Student: What is the target, and where is its site?

Tutor: It is an acyl carrier protein from Micromonospora, and the site is a largely helical surface with adjoining loops. The binder is a nanobody. All structures and binding effects here are inferred by computation, not measured.

Student: The target sequence is: MAEVVTRMAALLARVLEDPALAQEVTADTNLLLDLGIDSLHMITFLLAVEEEFDVEIDFESLDSIHLESVKAFCHFALDGDGR

The starting nanobody is: QVQLVESGGALVQPGGSLRLSCAASGFTSSIIAYRWYRQAPGKEREWVAAIFVPFDRLTYEDSVKGRFTISRDDARNTVYLQMNSLKPEDTAVYYCAAVDLDDILGFFNPEAYSHWGQGTQVTVSS

Folding the sequences together gives this model.
């Protein structure tokens, strides 16, 4: 989990063009409320996650509950829970 | 006013083909995703296909993969659904939905936050 969260933070920092996020994002960070991610950034982030982790994310199963924490998002995207 | 207008629905024989169109107008920011849904009588509306405009990412419901193709024409603000090898179970009203650039909630909850059209009827029958 900790390694995965570090890699997610790096992706978010790159996608949102905010290098400080690599250090600030934690497993409990809320992607919608804490980061203010918009729909373009969300699409870009999801595609970056797919490339980084070599997974296929089901965009149609994604719901706001999966964005309430980085931990919840990791379970959805990497563990297949959100199919 | 935001408007989506579906067209192209018809009666067709099994094995036939149709192309549906959805023309979008009145959006003040860029559309970043289009989705097709369908609703058969007495059933819940179900997702069929989506196109996410960044990188033209296409996704399909399993039962239509290989038979249906979603595409778009930016110059006309129009999305298409090419339906081949039609089956009686494809009979439904087909709806188009769109999500614009600033509507992150519409990205997740398309039925609650997306803009919807009136639908176009597709009937597949002998």
């Amino acid at each position: 989990m900790a390694e995965v969260v570090t890699r997610m933070a790096a992706l978010l920092a790159r996608v949102l063009e905010d290098p400080a996020l690599a250090q600030e994002v934690t497993a409990d960070t809320n992607l919608l409320l804490d980061l203010g991610i918009d729909s373009l950034h969300m699409i870009t982030f999801l595609l970056a996650v797919e490339e980084e982790f070599d997974v296929e994310i089901d965009f149609e199963s994604l719901d706001s509950i999966h964005l309430e924490s980085v931990k919840a998002f990791c379970h959805f995207a990497l563990d297949g829970d959100g199919r | 006013q935001v408007q989506l207008v579906e067209s192209g629905g018809a009666l067709v024989q099994p094995g036939g083909s149709l192309r549906l169109s959805c023309a979008a107008s009145g959006f003040t920011s860029s559309i970043i995703a289009y989705r097709w849904y369908r609703q058969a009588p007495g059933k819940e509306r179900e997702w069929v296909a989506a196109i996410f405009v960044p990188f033209d990412r296409l996704t399909y419901e399993d039962s239509v993969k290989g038979r249906f193709t979603i595409s778009r024409d930016d110059a006309r603000n129009t999305v298409y659904l090419q339906m081949n090898s039609l089956k009686p179970e494809d009979t439904a009203v087909y709806y188009c939905a769109a999500v614009d650039l600033d509507d992150i909630l519409g990205f997740f909850n398309p039925e609650a936050y997306s803009h919807w059209g009136q639908g176009t009827q597709v009937t597949v029958s002998s």

Numbering runs sequentially along each chain, without an antibody scheme. What happens on changing the binder's arginine 57 to tyrosine, in CDR2?

Tutor: The starting design, our baseline, cannot be placed reliably on the target, so none of its residues has known partners. Predicted affinity is lower with this mutation. The candidate's placement is also uncertain, leaving no contacts to explain why.

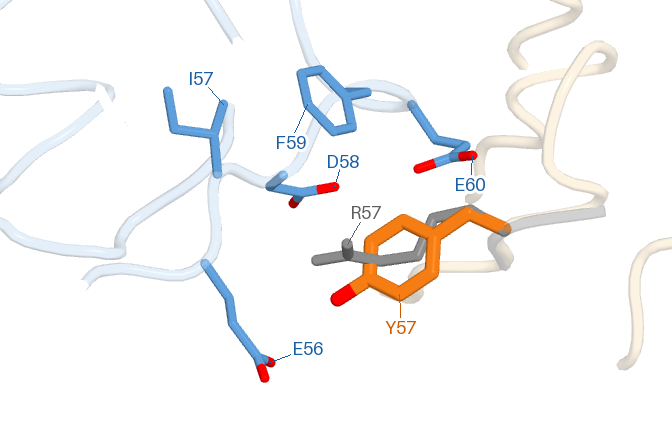
Arginine 57 to tyrosine, with the old binder laid onto the new pose, shows the old side chain in gray, the new in orange and target Glu56 through Glu60 in blue. Dashes in these pictures mark polar contacts in a single prediction; only those that persist from model to model count as bonds in the text.

Student: And aspartate 102 to alanine, in CDR3?

Tutor: Asp102 has no assignable partner, and predicted affinity is about the same without it. Ala102 makes no consistent contact with the target, which may be why it matters little. The baseline stays.

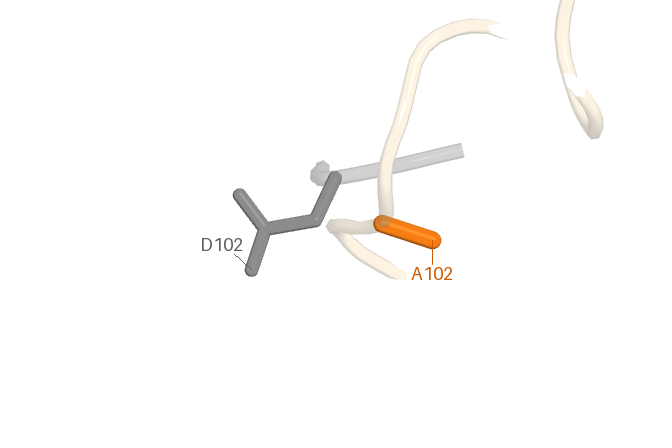
Aspartate 102 to alanine is shown, with no target residue near enough to draw.

Student: What about isoleucine 104 to tryptophan, in the same loop?

Tutor: Ile104's contacts are unknown. The mutation is expected to reduce affinity. Tryptophan is much bulkier, but without a dependable pose, crowding is only a guess.

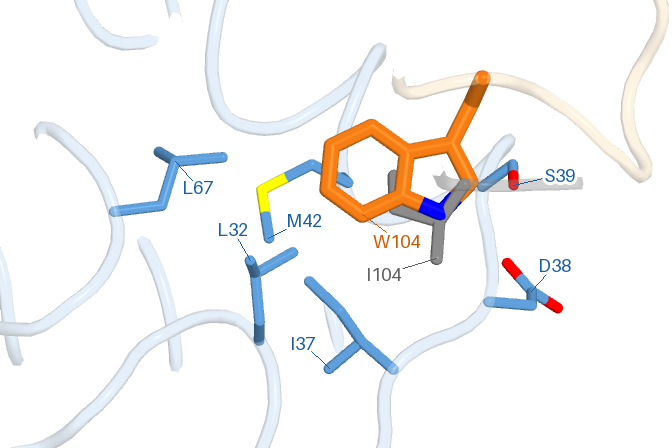
Isoleucine 104 to tryptophan is shown with target Leu32, Asp38, Ser39 and Met42.

Student: How does asparagine 109 to arginine fare?

Tutor: This CDR3 asparagine has no established neighbors on the target. Predicted affinity is essentially unchanged. The added positive charge leaves the pose unresolved, and the mutation is not kept.

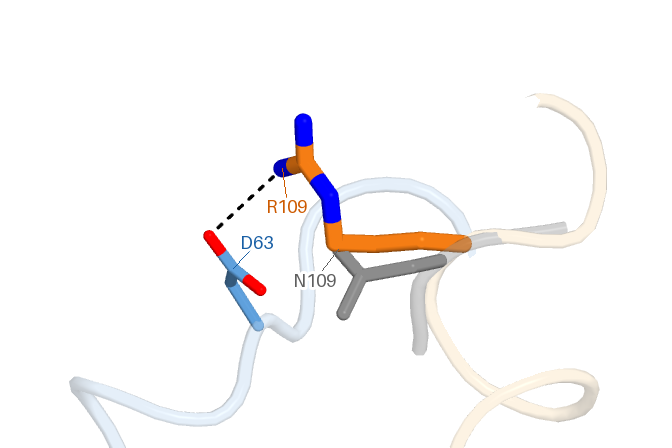
Asparagine 109 to arginine appears beside target Asp63.

Student: Suppose isoleucine 32 to glutamate, in CDR1, accompanies arginine 57 to tyrosine?

Tutor: Neither original residue can be located on the target. This candidate is expected to be a weaker binder, and its pose stays uncertain. Tyr57 is unfavorable alone, so Glu32 cannot be assigned the blame.

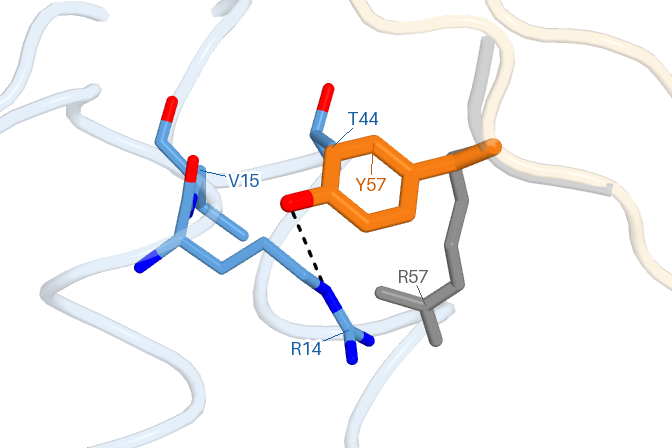
Arginine 57 to tyrosine is shown with target Arg14, Val15 and Thr44, the old binder overlaid on the new pose.

Student: And phenylalanine 108 to asparagine, in CDR3?

Tutor: What Phe108 touches in this baseline is unclear. Predicted affinity is lower. Losing a large hydrophobic side chain may be the cause, though no reliable contacts confirm it.

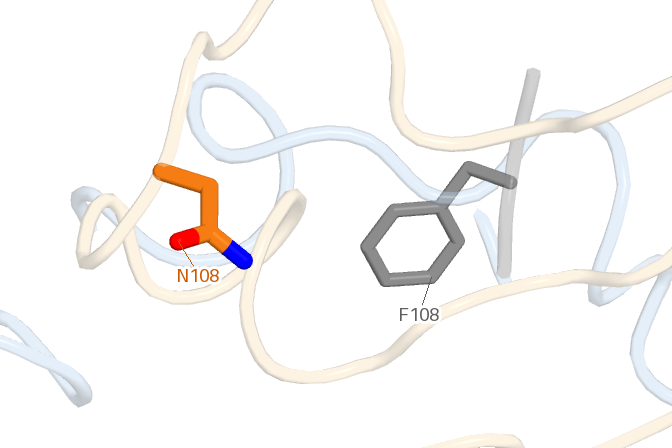
Phenylalanine 108 to asparagine is shown with the old binder overlaid on the new pose and no target residue within drawing range.

Student: What does arginine 57 to leucine do?

Tutor: Arg57 still has no defined partners. Leucine is expected to reduce affinity. Like tyrosine it removes a positive charge, but the pose is too uncertain to show whether that is the reason.

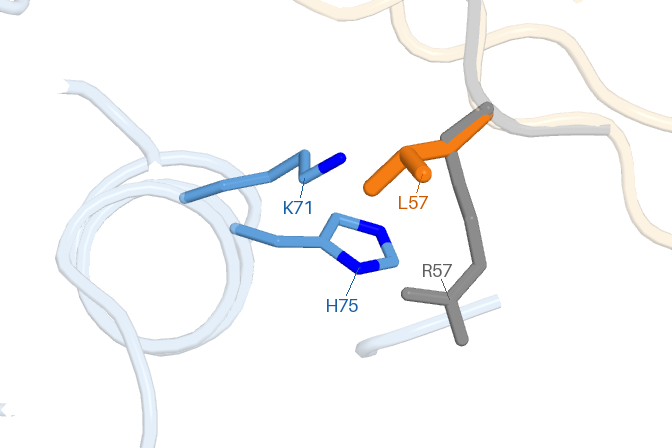
Arginine 57 to leucine appears with target Lys71 and His75, the old binder overlaid on the new pose.

Student: How about phenylalanine 52 to tyrosine with arginine 57 to histidine, both in CDR2?

Tutor: The old contacts are unknown for both. Predicted affinity stays about level, so the baseline remains. Tyr52 lies against target Ile43 and Phe59 and hydrogen-bonds to Glu60, while His57 meets target Leu47 and Phe59. One mutation might offset the other, but the pair cannot tell us.

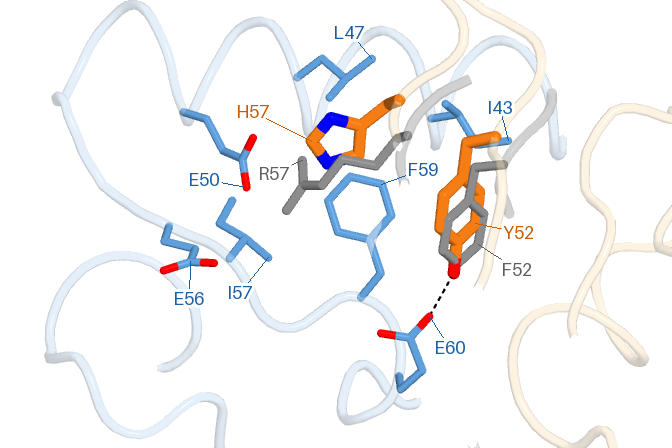
Phenylalanine 52 to tyrosine and arginine 57 to histidine are shown with target Ile43, Leu47, Phe59 and Glu60.

Student: And alanine 33 to valine, in CDR1, with leucine 101 to lysine, in CDR3?

Tutor: Neither old residue has known contacts. Predicted affinity is higher, and this candidate becomes the baseline. Val33 only grazes target Ile43. Lys101 forms a salt bridge with target Asp38, rests against Leu40 and shares a backbone-to-backbone hydrogen bond with Ser39. A positive charge plausibly suits that acidic spot, although neither mutation is tested alone.

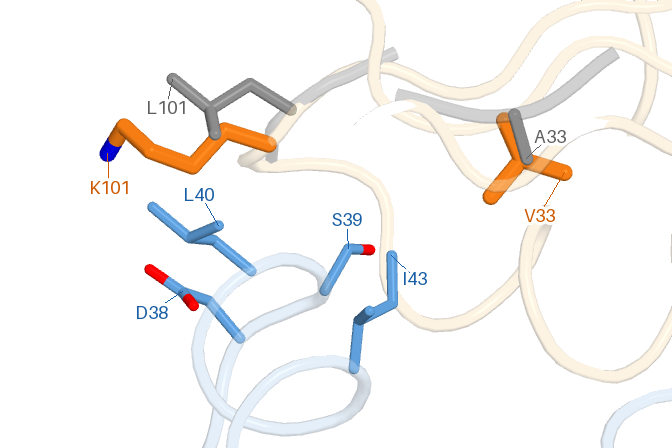
Alanine 33 to valine and leucine 101 to lysine are shown with target Asp38, Ser39, Leu40 and Ile43.

Student: With Val33 and Lys101 carried forward, what about alanine 50 to arginine, in CDR2?

Tutor: Ala50 just brushes target Glu60. The mutation is expected to reduce affinity, even though Arg50 makes a salt bridge with Glu60 and touches target Phe59. Binder Phe52 and Phe55 gain contacts too, but Pro54 loses target Ile43, and Arg57 loses target Phe59 and its hydrogen bond to the Ile57 backbone. The long side chain seems to rearrange its neighbors at a cost the salt bridge cannot repay.

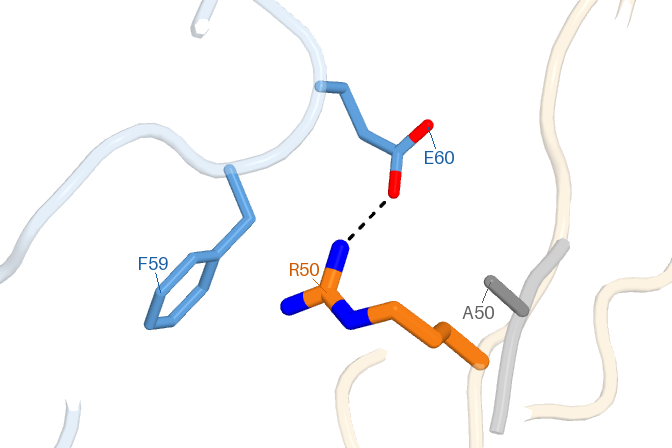
Alanine 50 to arginine appears with target Phe59 and Glu60.

Student: And alanine 50 to asparagine together with arginine 57 to leucine?

Tutor: Ala50 is at the edge of target Glu60. Arg57 forms a salt bridge with target Glu50, hydrogen-bonds to the Ile57 backbone and lies against Phe59. Predicted affinity is far lower, with no dependable pose. Leucine's side chain can make neither polar interaction, a likely cost, though Asn50 may contribute.

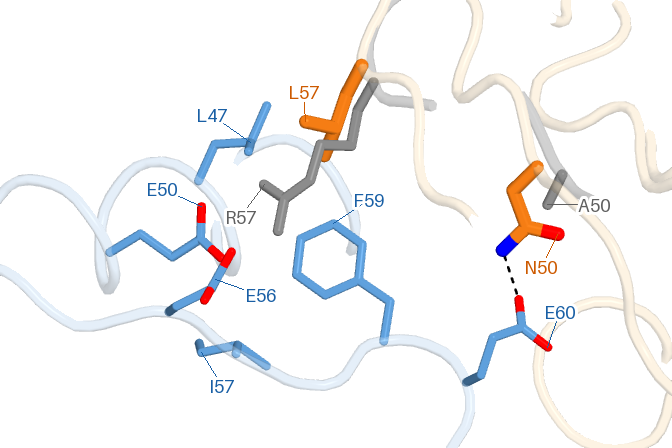
Alanine 50 to asparagine and arginine 57 to leucine are shown with target Glu50, Ile57, Phe59 and Glu60.

Student: What of phenylalanine 52 to threonine with phenylalanine 107 to tyrosine?

Tutor: Phe52 sits against target Ile43 and Phe59, and Phe107, in CDR3, against Met42 and Ile43. The candidate is expected to be a much weaker binder and cannot be placed reliably. Removing one ring and adding a hydroxyl to the other could each disturb hydrophobic packing; their shares are unknown.

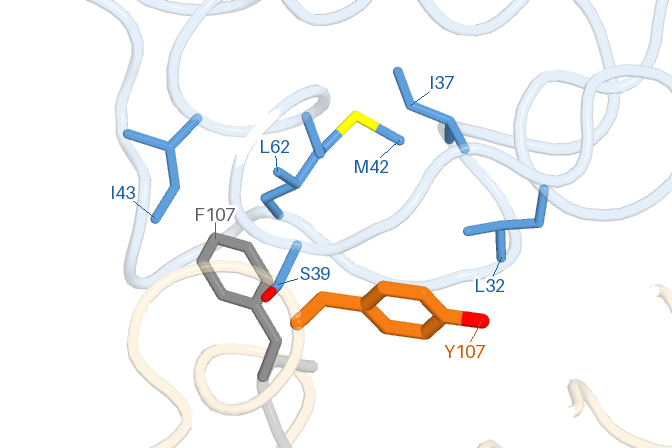
Phenylalanine 107 to tyrosine appears with target Leu32, Ser39, Met42 and Ile43.

Student: Then alanine 50 to lysine with phenylalanine 52 to histidine?

Tutor: Ala50 skims target Glu60, while Phe52 covers Ile43 and Phe59. These mutations are expected to reduce affinity sharply, and the pose becomes uncertain. Lysine may crowd the loop, and polar histidine may suit the hydrophobic patch poorly, but the effects are not separated.

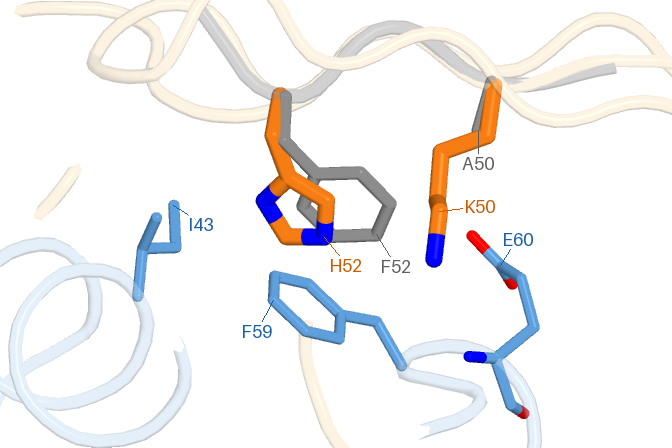
Alanine 50 to lysine and phenylalanine 52 to histidine are overlaid on the earlier design's pose, with target Ile43, Phe59 and Glu60.

Student: How does phenylalanine 108 to arginine fare?

Tutor: Phe108 now nestles among target Leu32, Leu62, Asp63 and Leu67. Predicted affinity is much lower, and Arg108 has no trustworthy placement. Despite the aspartate, this patch is mostly leucine and probably accommodates a charge badly.

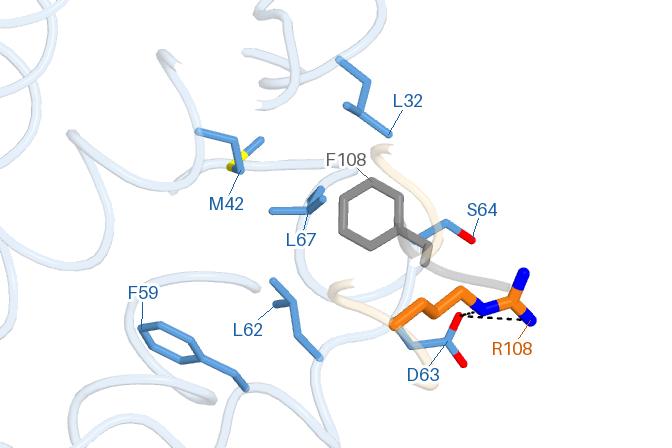
Phenylalanine 108 to arginine is shown with target Leu32, Leu62, Asp63 and Leu67.

Student: And phenylalanine 107 to serine with phenylalanine 108 to tyrosine?

Tutor: Phe107 touches target Met42 and Ile43, and Phe108 that leucine patch. This is expected to be a far weaker binder, with an unresolved pose. Serine gives up hydrophobic surface and tyrosine brings a hydroxyl toward nonpolar residues, so either could be responsible.

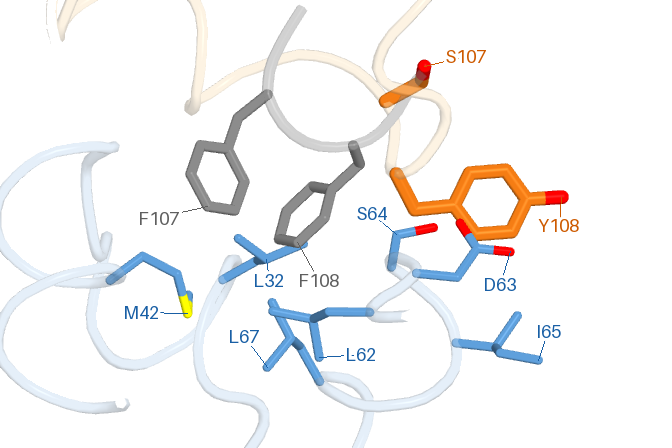
Phenylalanine 107 to serine and phenylalanine 108 to tyrosine are overlaid on the earlier design's pose, with target Leu32, Met42, Leu62 and Leu67.

Student: What about arginine 57 to phenylalanine?

Tutor: Arg57 engages target Glu50, Phe59 and the Ile57 backbone. Predicted affinity is lower, and the placement becomes unreliable. A ring could still offer packing, but no salt bridge or side-chain hydrogen bond, which suggests that arginine's polar end matters.

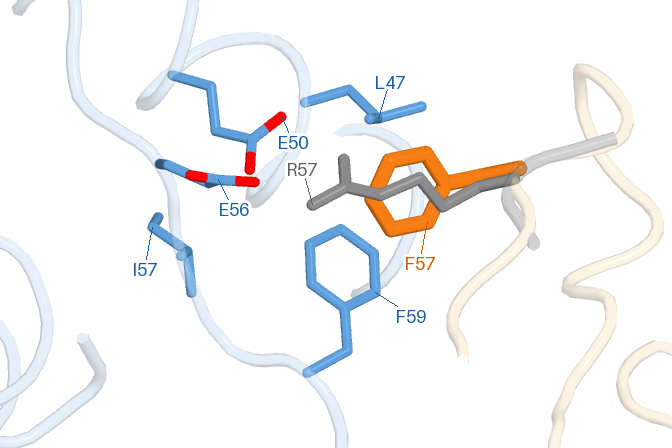
Arginine 57 to phenylalanine appears with target Leu47, Glu50, Ile57 and Phe59.

Student: And isoleucine 32 to valine?

Tutor: Ile32, in CDR1, rests on target Ser39 and Ile43. The mutation is expected to enhance affinity and joins the baseline. Val32 keeps Ile43 and touches target Leu40 in place of Ser39, while binder Phe108 exchanges target Leu32 for Met42. The shorter side chain may settle more easily against the hydrophobic part of this helix.

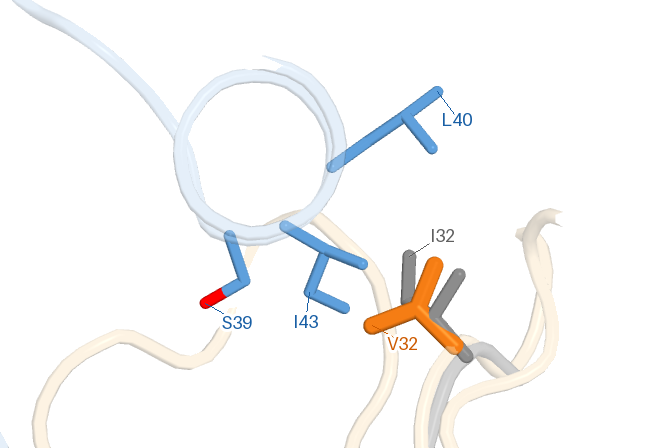
Isoleucine 32 to valine is shown with target Ser39, Leu40 and Ile43.

Student: On that baseline, what does isoleucine 104 to arginine do?

Tutor: Ile104 lies against target Asp38 and Ser39. Predicted affinity is far lower. Arg104 touches only Asp38, without a salt bridge, and binder Phe108 regains target Leu32 but loses Ser64. These small shifts hardly explain so large an effect; the position may need a compact hydrophobic residue, which would also fit the tryptophan result.

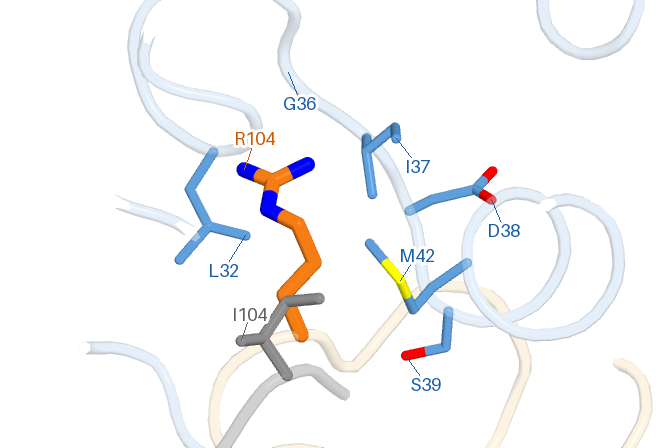
Isoleucine 104 to arginine appears with target Leu32, Asp38, Ser39 and Met42.

Student: What about phenylalanine 108 to leucine?

Tutor: In this baseline Phe108 contacts target Met42, Leu62, Asp63, Ser64 and Leu67. The candidate is expected to be a stronger binder and becomes the baseline. Leu108 fits against target Leu32, Leu62, Ser64 and Leu67, and binder Ile104 gains target Leu32 and Met42. Unlike asparagine or arginine, leucine keeps the position hydrophobic, and its smaller size may let Ile104 move in.

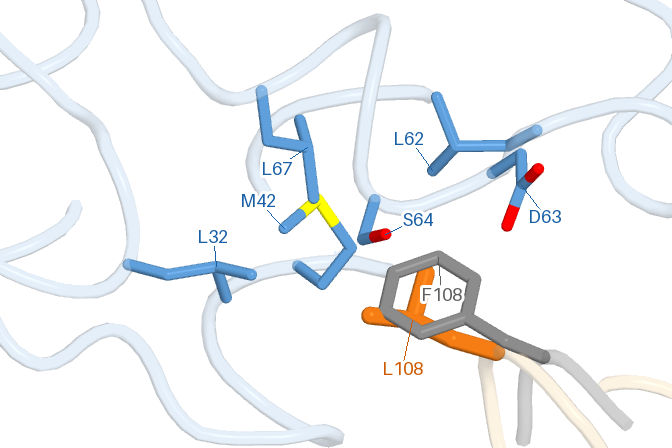
Phenylalanine 108 to leucine is shown with target Leu32, Met42, Leu62, Ser64 and Leu67.

Student: Which design ranks highest overall?

Tutor: That one, combining isoleucine 32 to valine, alanine 33 to valine, leucine 101 to lysine and phenylalanine 108 to leucine. Its predicted affinity is far higher than the starting design's, and its interface is modelled with confidence.

Its sequence is: QVQLVESGGALVQPGGSLRLSCAASGFTSSIVVYRWYRQAPGKEREWVAAIFVPFDRLTYEDSVKGRFTISRDDARNTVYLQMNSLKPEDTAVYYCAAVDKDDILGFLNPEAYSHWGQGTQVTVSS

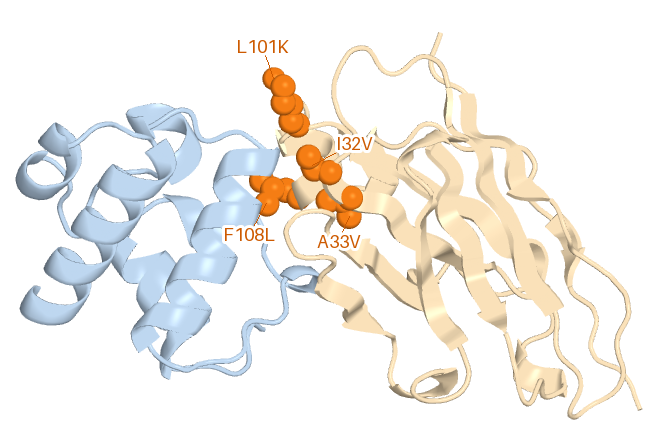
The whole final complex shows the target in pale blue and the binder in pale orange, with side chains that differ from the start as orange spheres.

Student: So what does this target want from a binder?

Tutor: The predictions favor a hydrophobic center flanked by polar anchors. Binder Val32, Phe52, Pro54 and Phe107 gather around target Ile43, with Phe55 on target Leu47, while binder Ile104 and Leu108 together cover target Leu32, Met42, Leu62 and Leu67. Compact aliphatic side chains are favored at binder positions 32, 104 and 108. Keeping rings at 52 and 107 looks prudent, though that evidence comes from paired mutations.

Among the anchors, binder Arg57 pairs with target Glu50, and binder Arg35 with target Glu60, which framework Trp47 also touches. The backbones of binder Asp100 and Lys101 hydrogen-bond to target Ser39. Lys101 is favored together with Val33, although its salt bridge is absent from the final model. Binder Asp102 sits near the like charge of target Asp38, but removing it from the starting design brings no predicted gain.

The predictions argue against long side chains at binder position 50, hydrophobic replacements for Arg57, bulk or positive charge at 104, and polar residues at 108. An acidic neighbor on the target is not reason enough to add an arginine.